# A minibinder at a proline-bearing loop of a DUF4242 protein

A proline, set in a loop between an isoleucine and a glycine, marked this site on the DUF4242 domain-containing protein of Pseudoxanthomonas winnipegensis. Facing it was a helical minibinder of 67 residues.

Target sequence: MLLRRVTPCKTVRATIRLPRVHATSFEEAIVPKYVIERDIPGAGKLTPAELNGISQQSCSVLHGMGPQIQWLHSYVTDDKIYCVYIAPDEASVREHAAKGGFPANSVAQVRTVIDPTTAEA

Starting binder: MSSEEEFEELMERFFELLRDNPDKTEEMKEILEEMERLIKEGGLGEEFAPELRMVLIIFELLKRKLS

This is the structural model for those sequences.
Amino acid sequence: MLLRRVTPCKTVRATIRLPRVHATSFEEAIVPKYVIERDIPGAGKLTPAELNGISQQSCSVLHGMGPQIQWLHSYVTDDKIYCVYIAPDEASVREHAAKGGFPANSVAQVRTVIDPTTAEA
Amino acid sequence: MSSEEEFEELMERFFELLRDNPDKTEEMKEILEEMERLIKEGGLGEEFAPELRMVLIIFELLKRKLS
Repeated sequence: MLLRRVTPCKTVRATIRLPRVHATSFEEAIVPKYVIERDIPGAGKLTPAELNGISQQSCSVLHGMGPQIQWLHSYVTDDKIYCVYIAPDEASVREHAAKGGFPANSVAQVRTVIDPTTAEA
Repeated sequence: MSSEEEFEELMERFFELLRDNPDKTEEMKEILEEMERLIKEGGLGEEFAPELRMVLIIFELLKRKLS
């Protein structure tokens, strides 16, 4: 085996490659998306090294939980981090938080996404 | 009452303080010390060390903000 990356969230697979090719199972089951609000005072002053460590911890927990939960990205603000996940349910999101040592002050399921194109009939 | 359940309750208390009373850093420190004791002396394994490490990072960040 070649050198192995330790950051499982970053892969050459575009998504979960399984089989899905995208696999039928994922296409038939709409996988919910969640926004998690995390109160982390001073989050906007996290250094690149600290962000790297936090990200590696998150990816390590996700690797142990399996492919049904995926971290898409996070927005780091002055005192909060807002995370966007794909997950089967809120309980999975909260399990990730607990195993990673992260707060999960609010967990909201995304119902729809809008952008400027939504204004186009 | 297992040591794992106690560790989880301590972590919930830490995040409640962080949310509601972030200036109570002495209480937060006491919680972190007890979490560490559970790992080192209380029968939890080192597999809980990464969780504590993350909470410690968050605590240090808070102290940096308050200073």

The binder's first and third helices met the target around that proline, Pro41, and along the stretch from Ala98 to Pro103. The third also lay against the target helix bearing Glu50, Ile54 and Gln57. All structures and outcomes here were computed, with no measured affinity behind them.

## 1. Position 18

The first mutant carried arginine in place of Leu18, which rested on target Pro41. Its complex was predicted to be far looser than that of the starting design, which was kept. No reliable binding geometry emerged; presumably a charged group suited the nonpolar proline ring poorly.

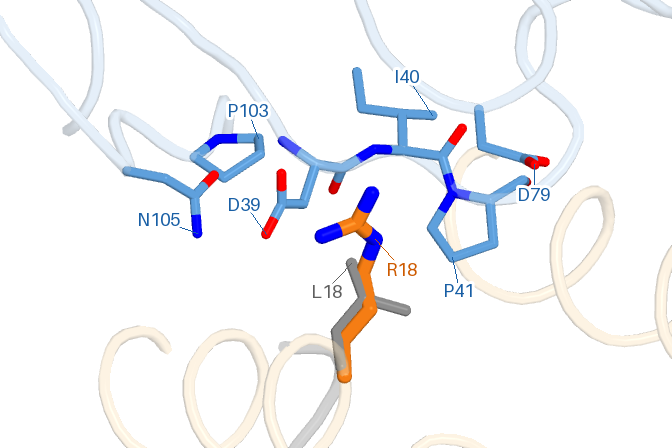
Arginine (orange) in place of Leu18 (gray), overlaid on the earlier pose near target Asp39 and Pro41 (blue). The close-ups each come from a single predicted structure, whose polar contacts are dashed; the description keeps to bonds found in a majority of the models.

## 2. Position 61

Asparagine was put in place of Leu61, which lay against target Pro41, Gly42 and Leu46. The edit rendered the binder far less potent in the prediction and was dropped. The mutant could not be placed with confidence, perhaps because an amide is costly to bury among nonpolar neighbours.

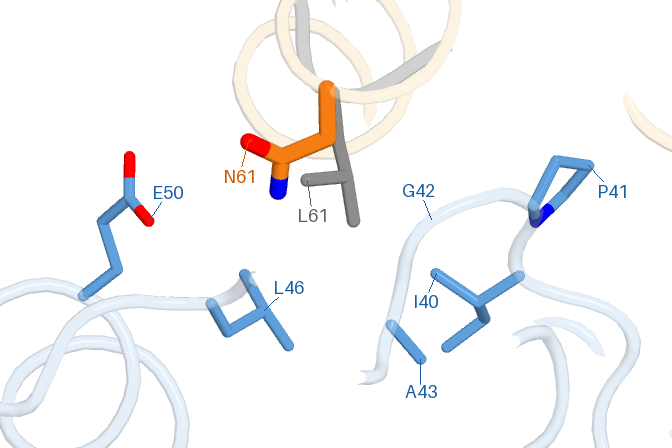
Asparagine in place of Leu61, overlaid near target Pro41, Gly42 and Leu46.

## 3. Position 64

Binder Arg64 formed a salt bridge with target Glu50. With tryptophan in place of Arg64, modelled binding was much weaker, and arginine stayed. The pose was uncertain, but a neutral indole could not have preserved the charge pair.

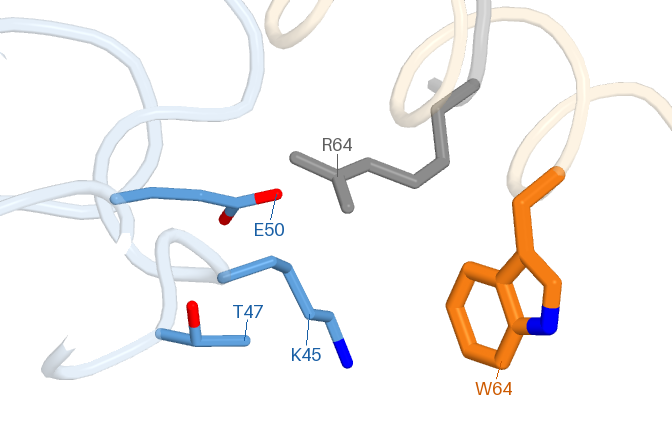
Tryptophan in place of Arg64, with target Lys45, Thr47 and Glu50.

## 4. Position 61

This mutant had phenylalanine in place of Leu61, the neighbour of target Pro41, Gly42 and Leu46. The edit produced a large loss in predicted binding and was discarded. No dependable pose was found. Since phenylalanine is also nonpolar, bulk or shape was the likelier difficulty.

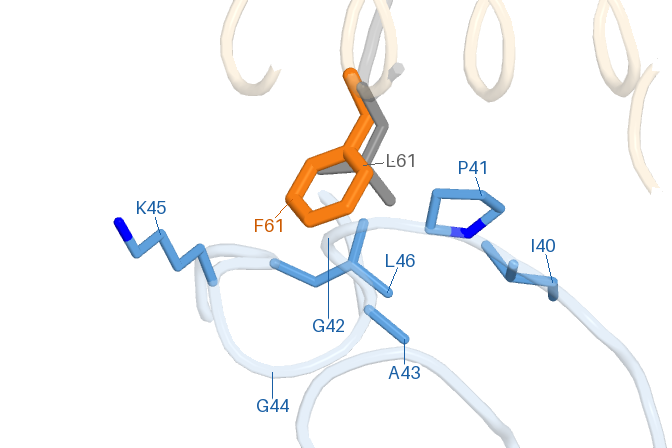
Phenylalanine in place of Leu61, overlaid beside the target loop from Ile40 to Leu46.

## 5. Position 64

Histidine was tried in place of Arg64, the partner of target Glu50. The mutant was expected to bind far more weakly and was set aside. Its placement was unresolved. Shorter and mostly uncharged, histidine probably could not sustain the salt bridge either.

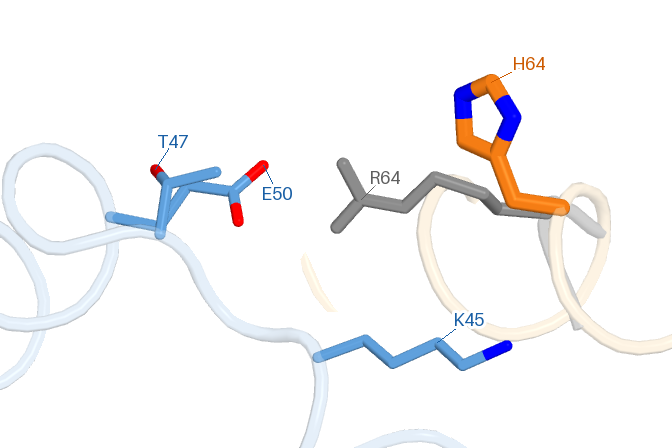
Histidine in place of Arg64, overlaid near target Lys45 and Glu50.

## 6. Position 51

Aspartate went in place of Glu51, which leaned on target Lys99. The complex was predicted to be looser, so glutamate remained. Asp51 only grazed target Gln57 and Ala98 through Gly101, and the backbone of binder Pro50 lost its hydrogen bond to Gln57. The shorter side chain apparently lacked reach.

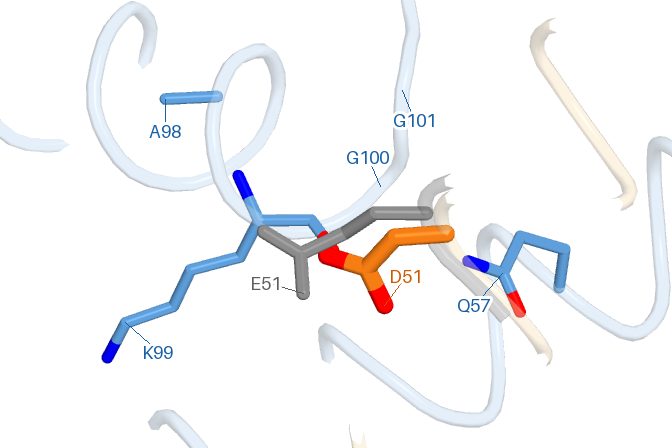
Aspartate in place of Glu51, with target Gln57 and Ala98 through Gly101.

## 7. Position 61

Serine stood in place of Leu61, which touched target Pro41, Gly42 and Leu46. This made the binder far less potent by prediction, and the starting design was retained. No trustworthy pose resulted. As with asparagine, a polar group seemed unwelcome here.

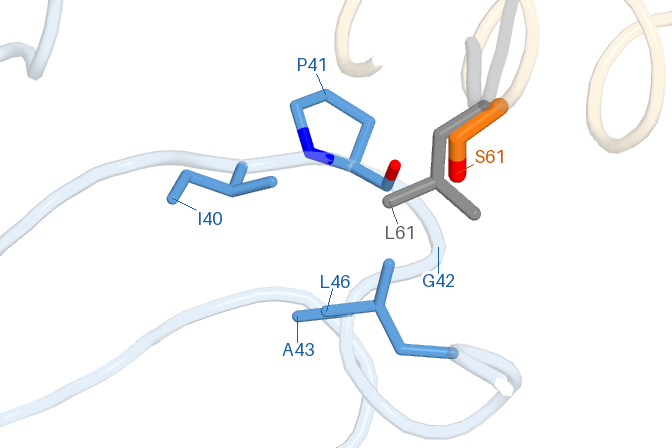
Serine in place of Leu61, overlaid near target Pro41, Gly42 and Leu46.

## 8. Position 51

Binder Glu51 lay against target Lys99. With glutamine in place of Glu51, predicted binding was much stronger, and this mutant became the best design so far. Gln51 still touched Lys99, while binder Met11 and Val55 drew away from target Ala98 and Gly101, respectively. These contacts did not explain the gain. Possibly the amide, which keeps glutamate's length but can donate hydrogen bonds, suited nearby backbone carbonyls better than either acid.

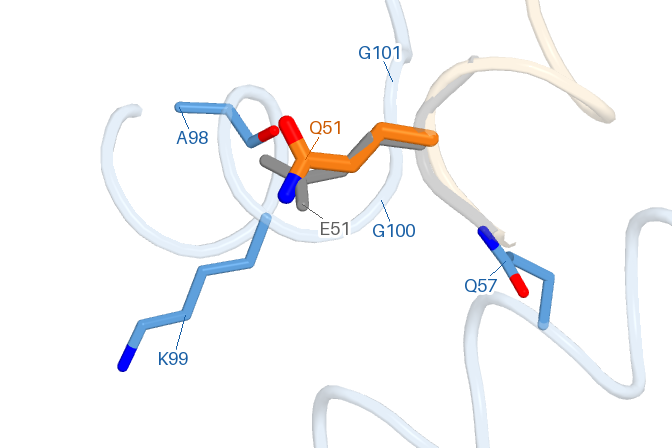
Glutamine in place of Glu51, with target Ala98, Lys99 and Gly101.

## 9. Position 61

Alanine was put in place of Leu61, which now rested on target Gly42 and Leu46. The edit produced a gain in computed binding and was carried forward. Ala61 merely brushed the loop, but binder Leu62 gained a backbone-to-backbone hydrogen bond with target Pro41, and binder Ile57 and Lys65 settled against target Glu50 and Asp79, respectively. Binder Pro50 lost its bond to target Gln57.

A small nonpolar side chain may have let the helix seat differently. Serine, asparagine and phenylalanine had been tested before Gln51 arrived, so the comparison with them was imperfect.

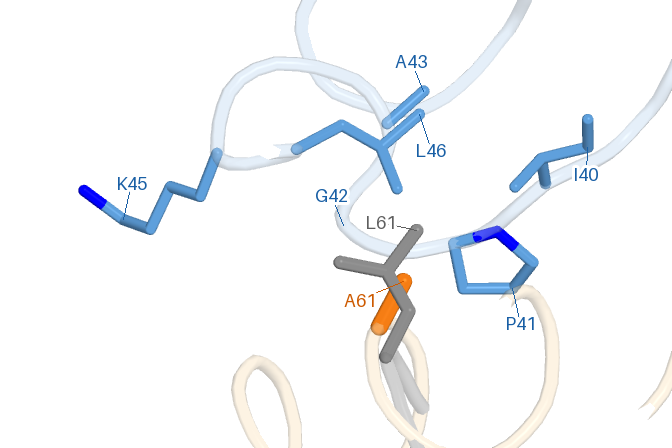
Alanine in place of Leu61, with target Pro41, Gly42 and Leu46.

## 10. Positions 57, 62 and 65

This mutant combined glutamate in place of Ile57, isoleucine in place of Leu62 and leucine in place of Lys65. On the target, the first old residue touched Glu50 and Ile54, the second Pro41, and the third Pro41, Gly42 and its salt-bridge partner Asp79. The mutant was expected to bind far more weakly and was dropped. Its pose was indeterminate. Repulsion from Glu50 and loss of the salt bridge were plausible causes, though neither was isolated.

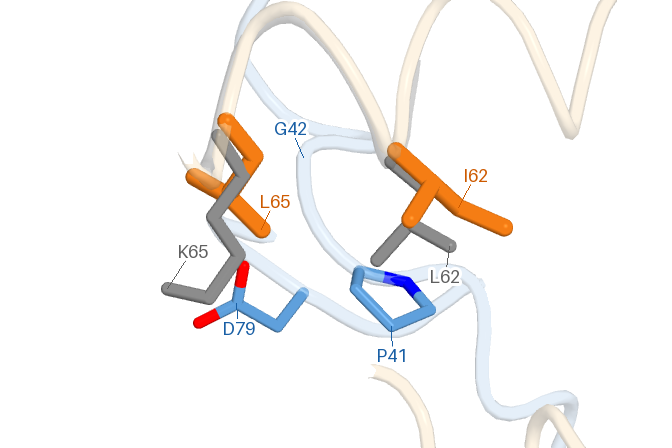
Leucine in place of Lys65 and isoleucine in place of Leu62, overlaid near target Pro41, Gly42 and Asp79.

## 11. Position 62

Histidine went in place of Leu62, which met target Pro41 through both packing and a backbone hydrogen bond. The modelled complex was far looser, and leucine stayed. His62 held no lasting contact, and binder Met11 left target Gly101. The polar ring probably disturbed the close approach to the proline.

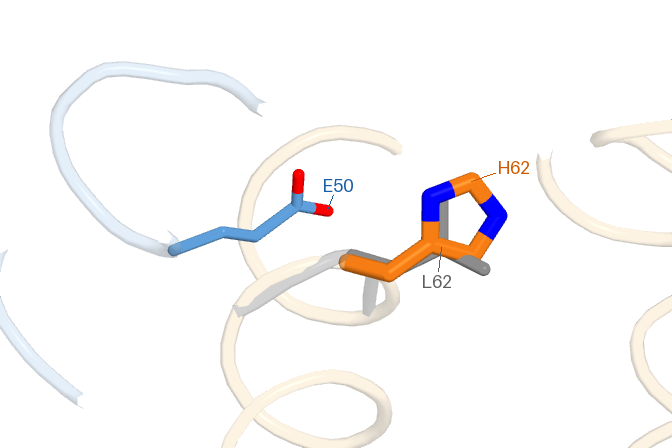
Histidine in place of Leu62, with the old binder overlaid on the new pose and target Glu50 drawn.

## 12. Position 53

Serine was tried in place of Arg53, which had no stable partner on the target. The edit left predicted potency about the same and was not adopted. Ser53 was equally unengaged, although binder Met11 regained target Ala98. The position seemed to contribute little.

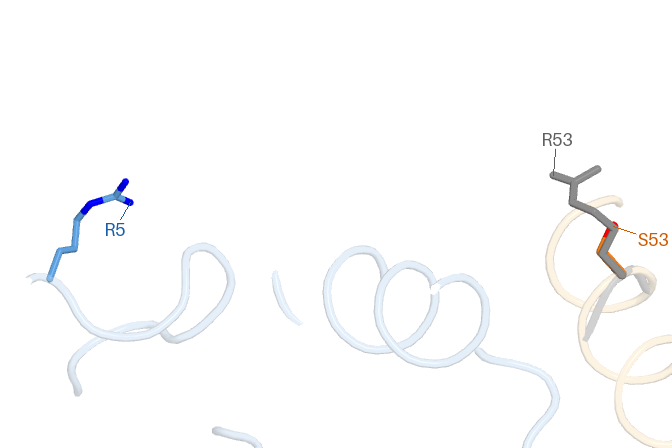
Serine in place of Arg53, with target Arg5.

## 13. Positions 15, 53 and 57

The edits were leucine in place of Phe15, histidine in place of the unengaged Arg53, and methionine in place of Ile57. Phe15 had covered target Gly101, Phe102 and Pro103, while Ile57 touched target Glu50 and Ile54. With these edits, computed binding was weaker, and none was kept.

Leu15 retained only Pro103, Met57 only Ile54, and His53 stayed free. Binder Met11 lost target Gly101, though binder Pro50 recovered its bond to target Gln57. Thinner packing was the likely cost.

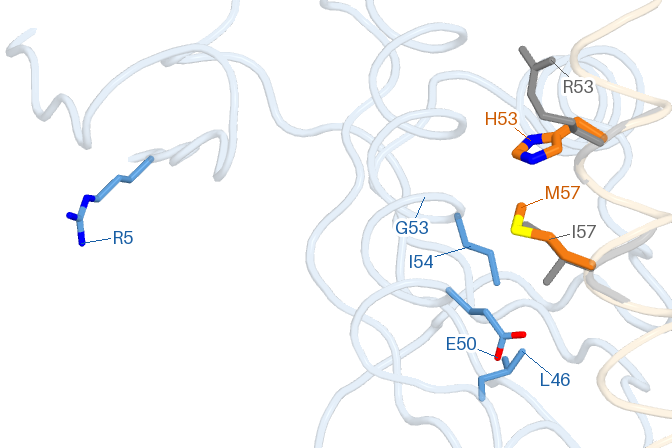
Methionine in place of Ile57 and histidine in place of Arg53, with target Arg5, Glu50 and Ile54.

## 14. Positions 54, 55 and 61

This mutant had lysine in place of Met54 and phenylalanine in place of both Val55 and Ala61. Met54 sat among target Ile54, Gln57, Gly101 and Phe102; Val55 skimmed target Gly101, and Ala61 the Pro41 loop. Together the edits produced a large predicted loss and were rejected. No convincing pose remained. A buried charge, crowding by the rings, or both could have been responsible.

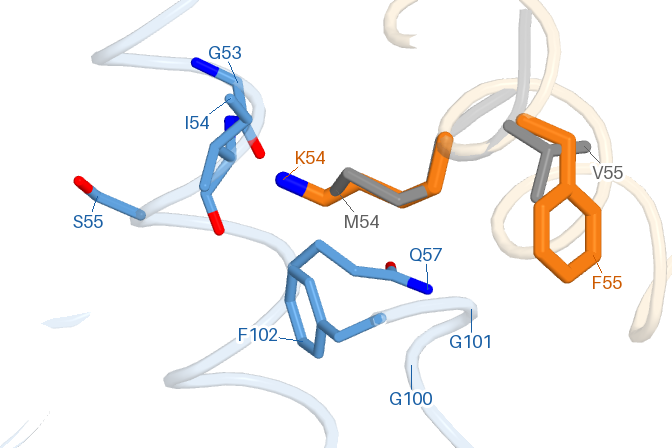
Lysine in place of Met54 and phenylalanine in place of Val55, overlaid near target Ile54, Gly101 and Phe102.

## 15. Position 50

Asparagine was put in place of Pro50, which lightly touched target Gln57. The mutant was expected to bind more strongly and became the best design so far. Asn50 touched Gln57 just as lightly, but binder Gln51 took over target Gly101 from Met11 and Met54, and Met54 reached target Gly53. The benefit was probably indirect, with the helix adjusting once freed of proline's constraint.

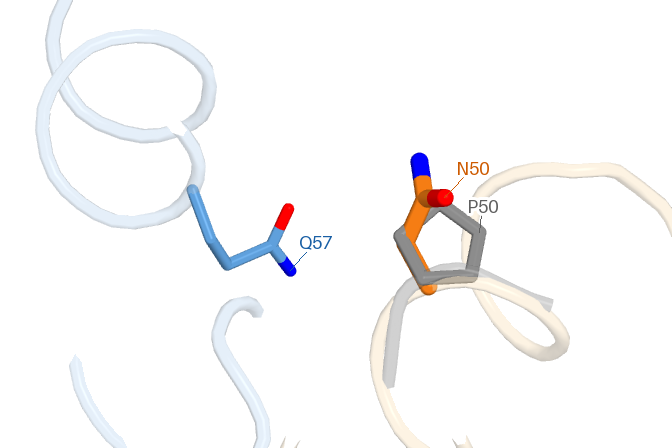
Asparagine in place of Pro50, with target Gln57.

## 16. Positions 54, 58 and 60

Isoleucine went in place of Met54, phenylalanine in place of Ile58 and asparagine in place of Glu60. Met54 had contacted target Gly53, Ile54, Gln57 and Phe102; Ile58 rested on target Ile40, and Glu60 grazed target Glu50. The complex was predicted to be tighter, and all three edits were carried forward.

Phe58 spanned target Ile40, Ile54, Phe102 and Pro103. The binder's new Ile54 kept methionine's partners except Gly53, and Asn60 remained peripheral. Binder Pro22 reached target Pro41 and binder Lys65 reached target Lys45, while the backbone bond from Leu62 to Pro41 disappeared. Fuller hydrophobic packing and less negative charge near Glu50 may both have helped, but their shares could not be separated.

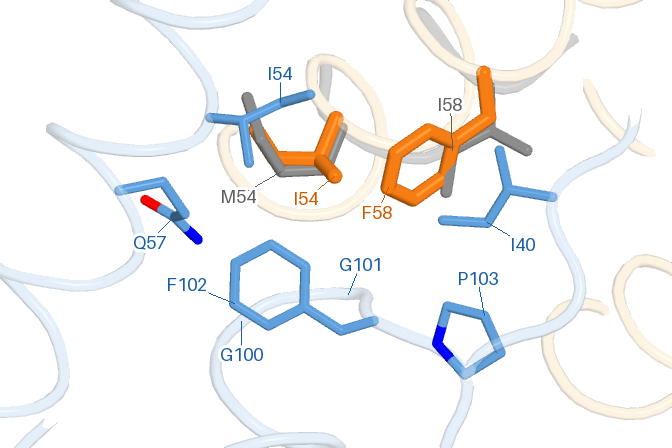
Isoleucine in place of Met54 and phenylalanine in place of Ile58, with target Ile40, Ile54, Phe102 and Pro103.

## 17. Positions 15, 22 and 64

This mutant bore valine in place of Phe15, arginine in place of Pro22 and lysine in place of Arg64. Phe15 had covered target Gly101 through Pro103, and Pro22, in a loop, touched target Pro41. Arg64 paired with target Glu50 and lay along target Lys45, hydrogen-bonding to its backbone. The edits rendered the modelled binder far less potent and were discarded.

Val15 kept only Pro103, Arg22 found no steady partner, and Lys64 kept only the salt bridge. Binder Ala61 traded target Leu46 for Gly42, and binder Lys65 lost Lys45. A new salt bridge from binder Arg19 to target Asp39 apparently could not offset these losses.

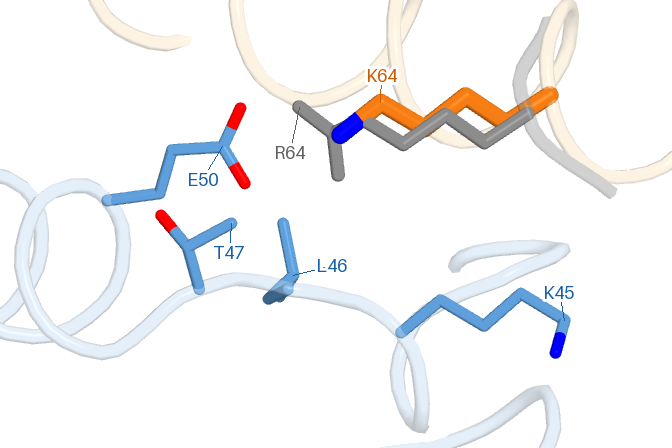
Lysine in place of Arg64, with target Lys45 and Glu50.

## 18. Position 47

Binder Glu47 scarcely reached target Lys99. With aspartate in place of Glu47, predicted binding was about the same, and glutamate was retained. Asp47 made no persistent contact, suggesting that the original one mattered little.

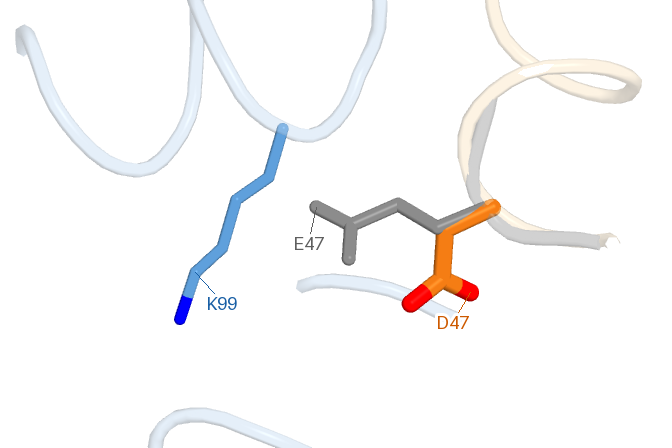
Aspartate in place of Glu47, with target Lys99.

## 19. Positions 15, 18 and 62

Arginine was put in place of Phe15, and phenylalanine in place of both Leu18 and Leu62. Phe15 lay over target Gly101 through Pro103; Leu18 rested on target Pro41, which Leu62 now only brushed. The edits produced a loss in computed binding and were not kept.

Arg15 hydrogen-bonded to the backbone of Gly101 and touched Phe102 and Pro103. Both new rings met Pro41, Phe18 also reached target Ile40, and binder Phe58 and Ala61 gained target Leu46 and Lys45, respectively. Binder Lys65, however, lost its packing against target Pro41, Lys45 and Asp79. The added bulk may have displaced it, though no single edit could be blamed.

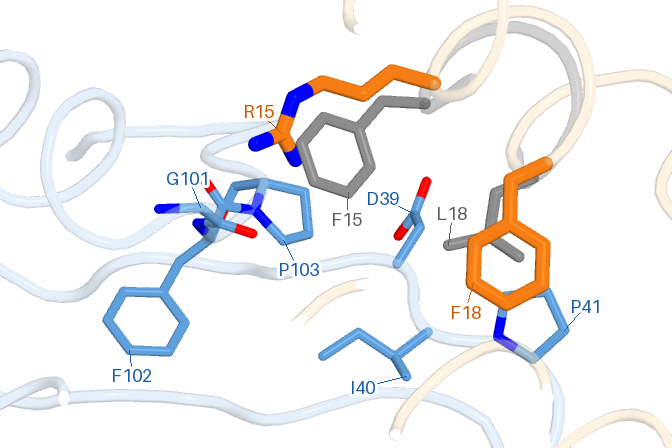
Arginine in place of Phe15 and phenylalanine in place of Leu18, with target Ile40, Pro41 and Gly101 through Pro103.

## What the target asked of a binder

The best design overall was mutant 16, predicted to bind far more strongly than the start, with a confidently modelled interface. It carried Asn50, Gln51, Ile54, Phe58, Asn60 and Ala61.

Final binder: MSSEEEFEELMERFFELLRDNPDKTEEMKEILEEMERLIKEGGLGEEFANQLRIVLIFFNALKRKLS

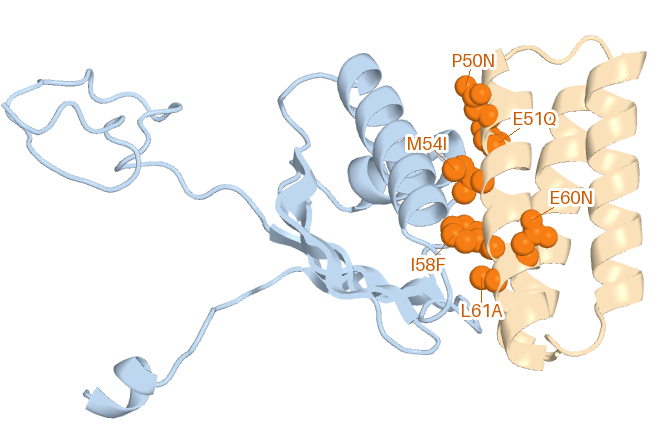
The final complex, with the target pale blue, the binder pale orange and side chains that differ from the start as orange spheres.

The predictions favored a nonpolar centre. Binder Phe15 covered target Gly101 through Pro103, binder Leu18 and Pro22 met target Pro41, and binder Ile54, Ile57 and Phe58 together covered target Ile40, Ile54 and Phe102. Beside the target loop, alanine fared best at binder position 61, and leucine far better than histidine at 62.

Around this centre, they favored long polar side chains. Binder Gln51 hydrogen-bonded to the backbone of target Ala98 and Lys99, while binder Arg64 and Lys65 paired with target Glu50 and Asp79, respectively. Asparagine was preferred to proline at binder position 50, and single edits at 47 and 53 made little difference.

On the binder, the predictions disfavored arginine at 18, acids at 51, polar or aromatic residues at 61, and tryptophan or histidine at 64. Smaller side chains at 15, charges at 54 or 57 and removal of Lys65 also appeared unfavorable, though these were tested only alongside other edits.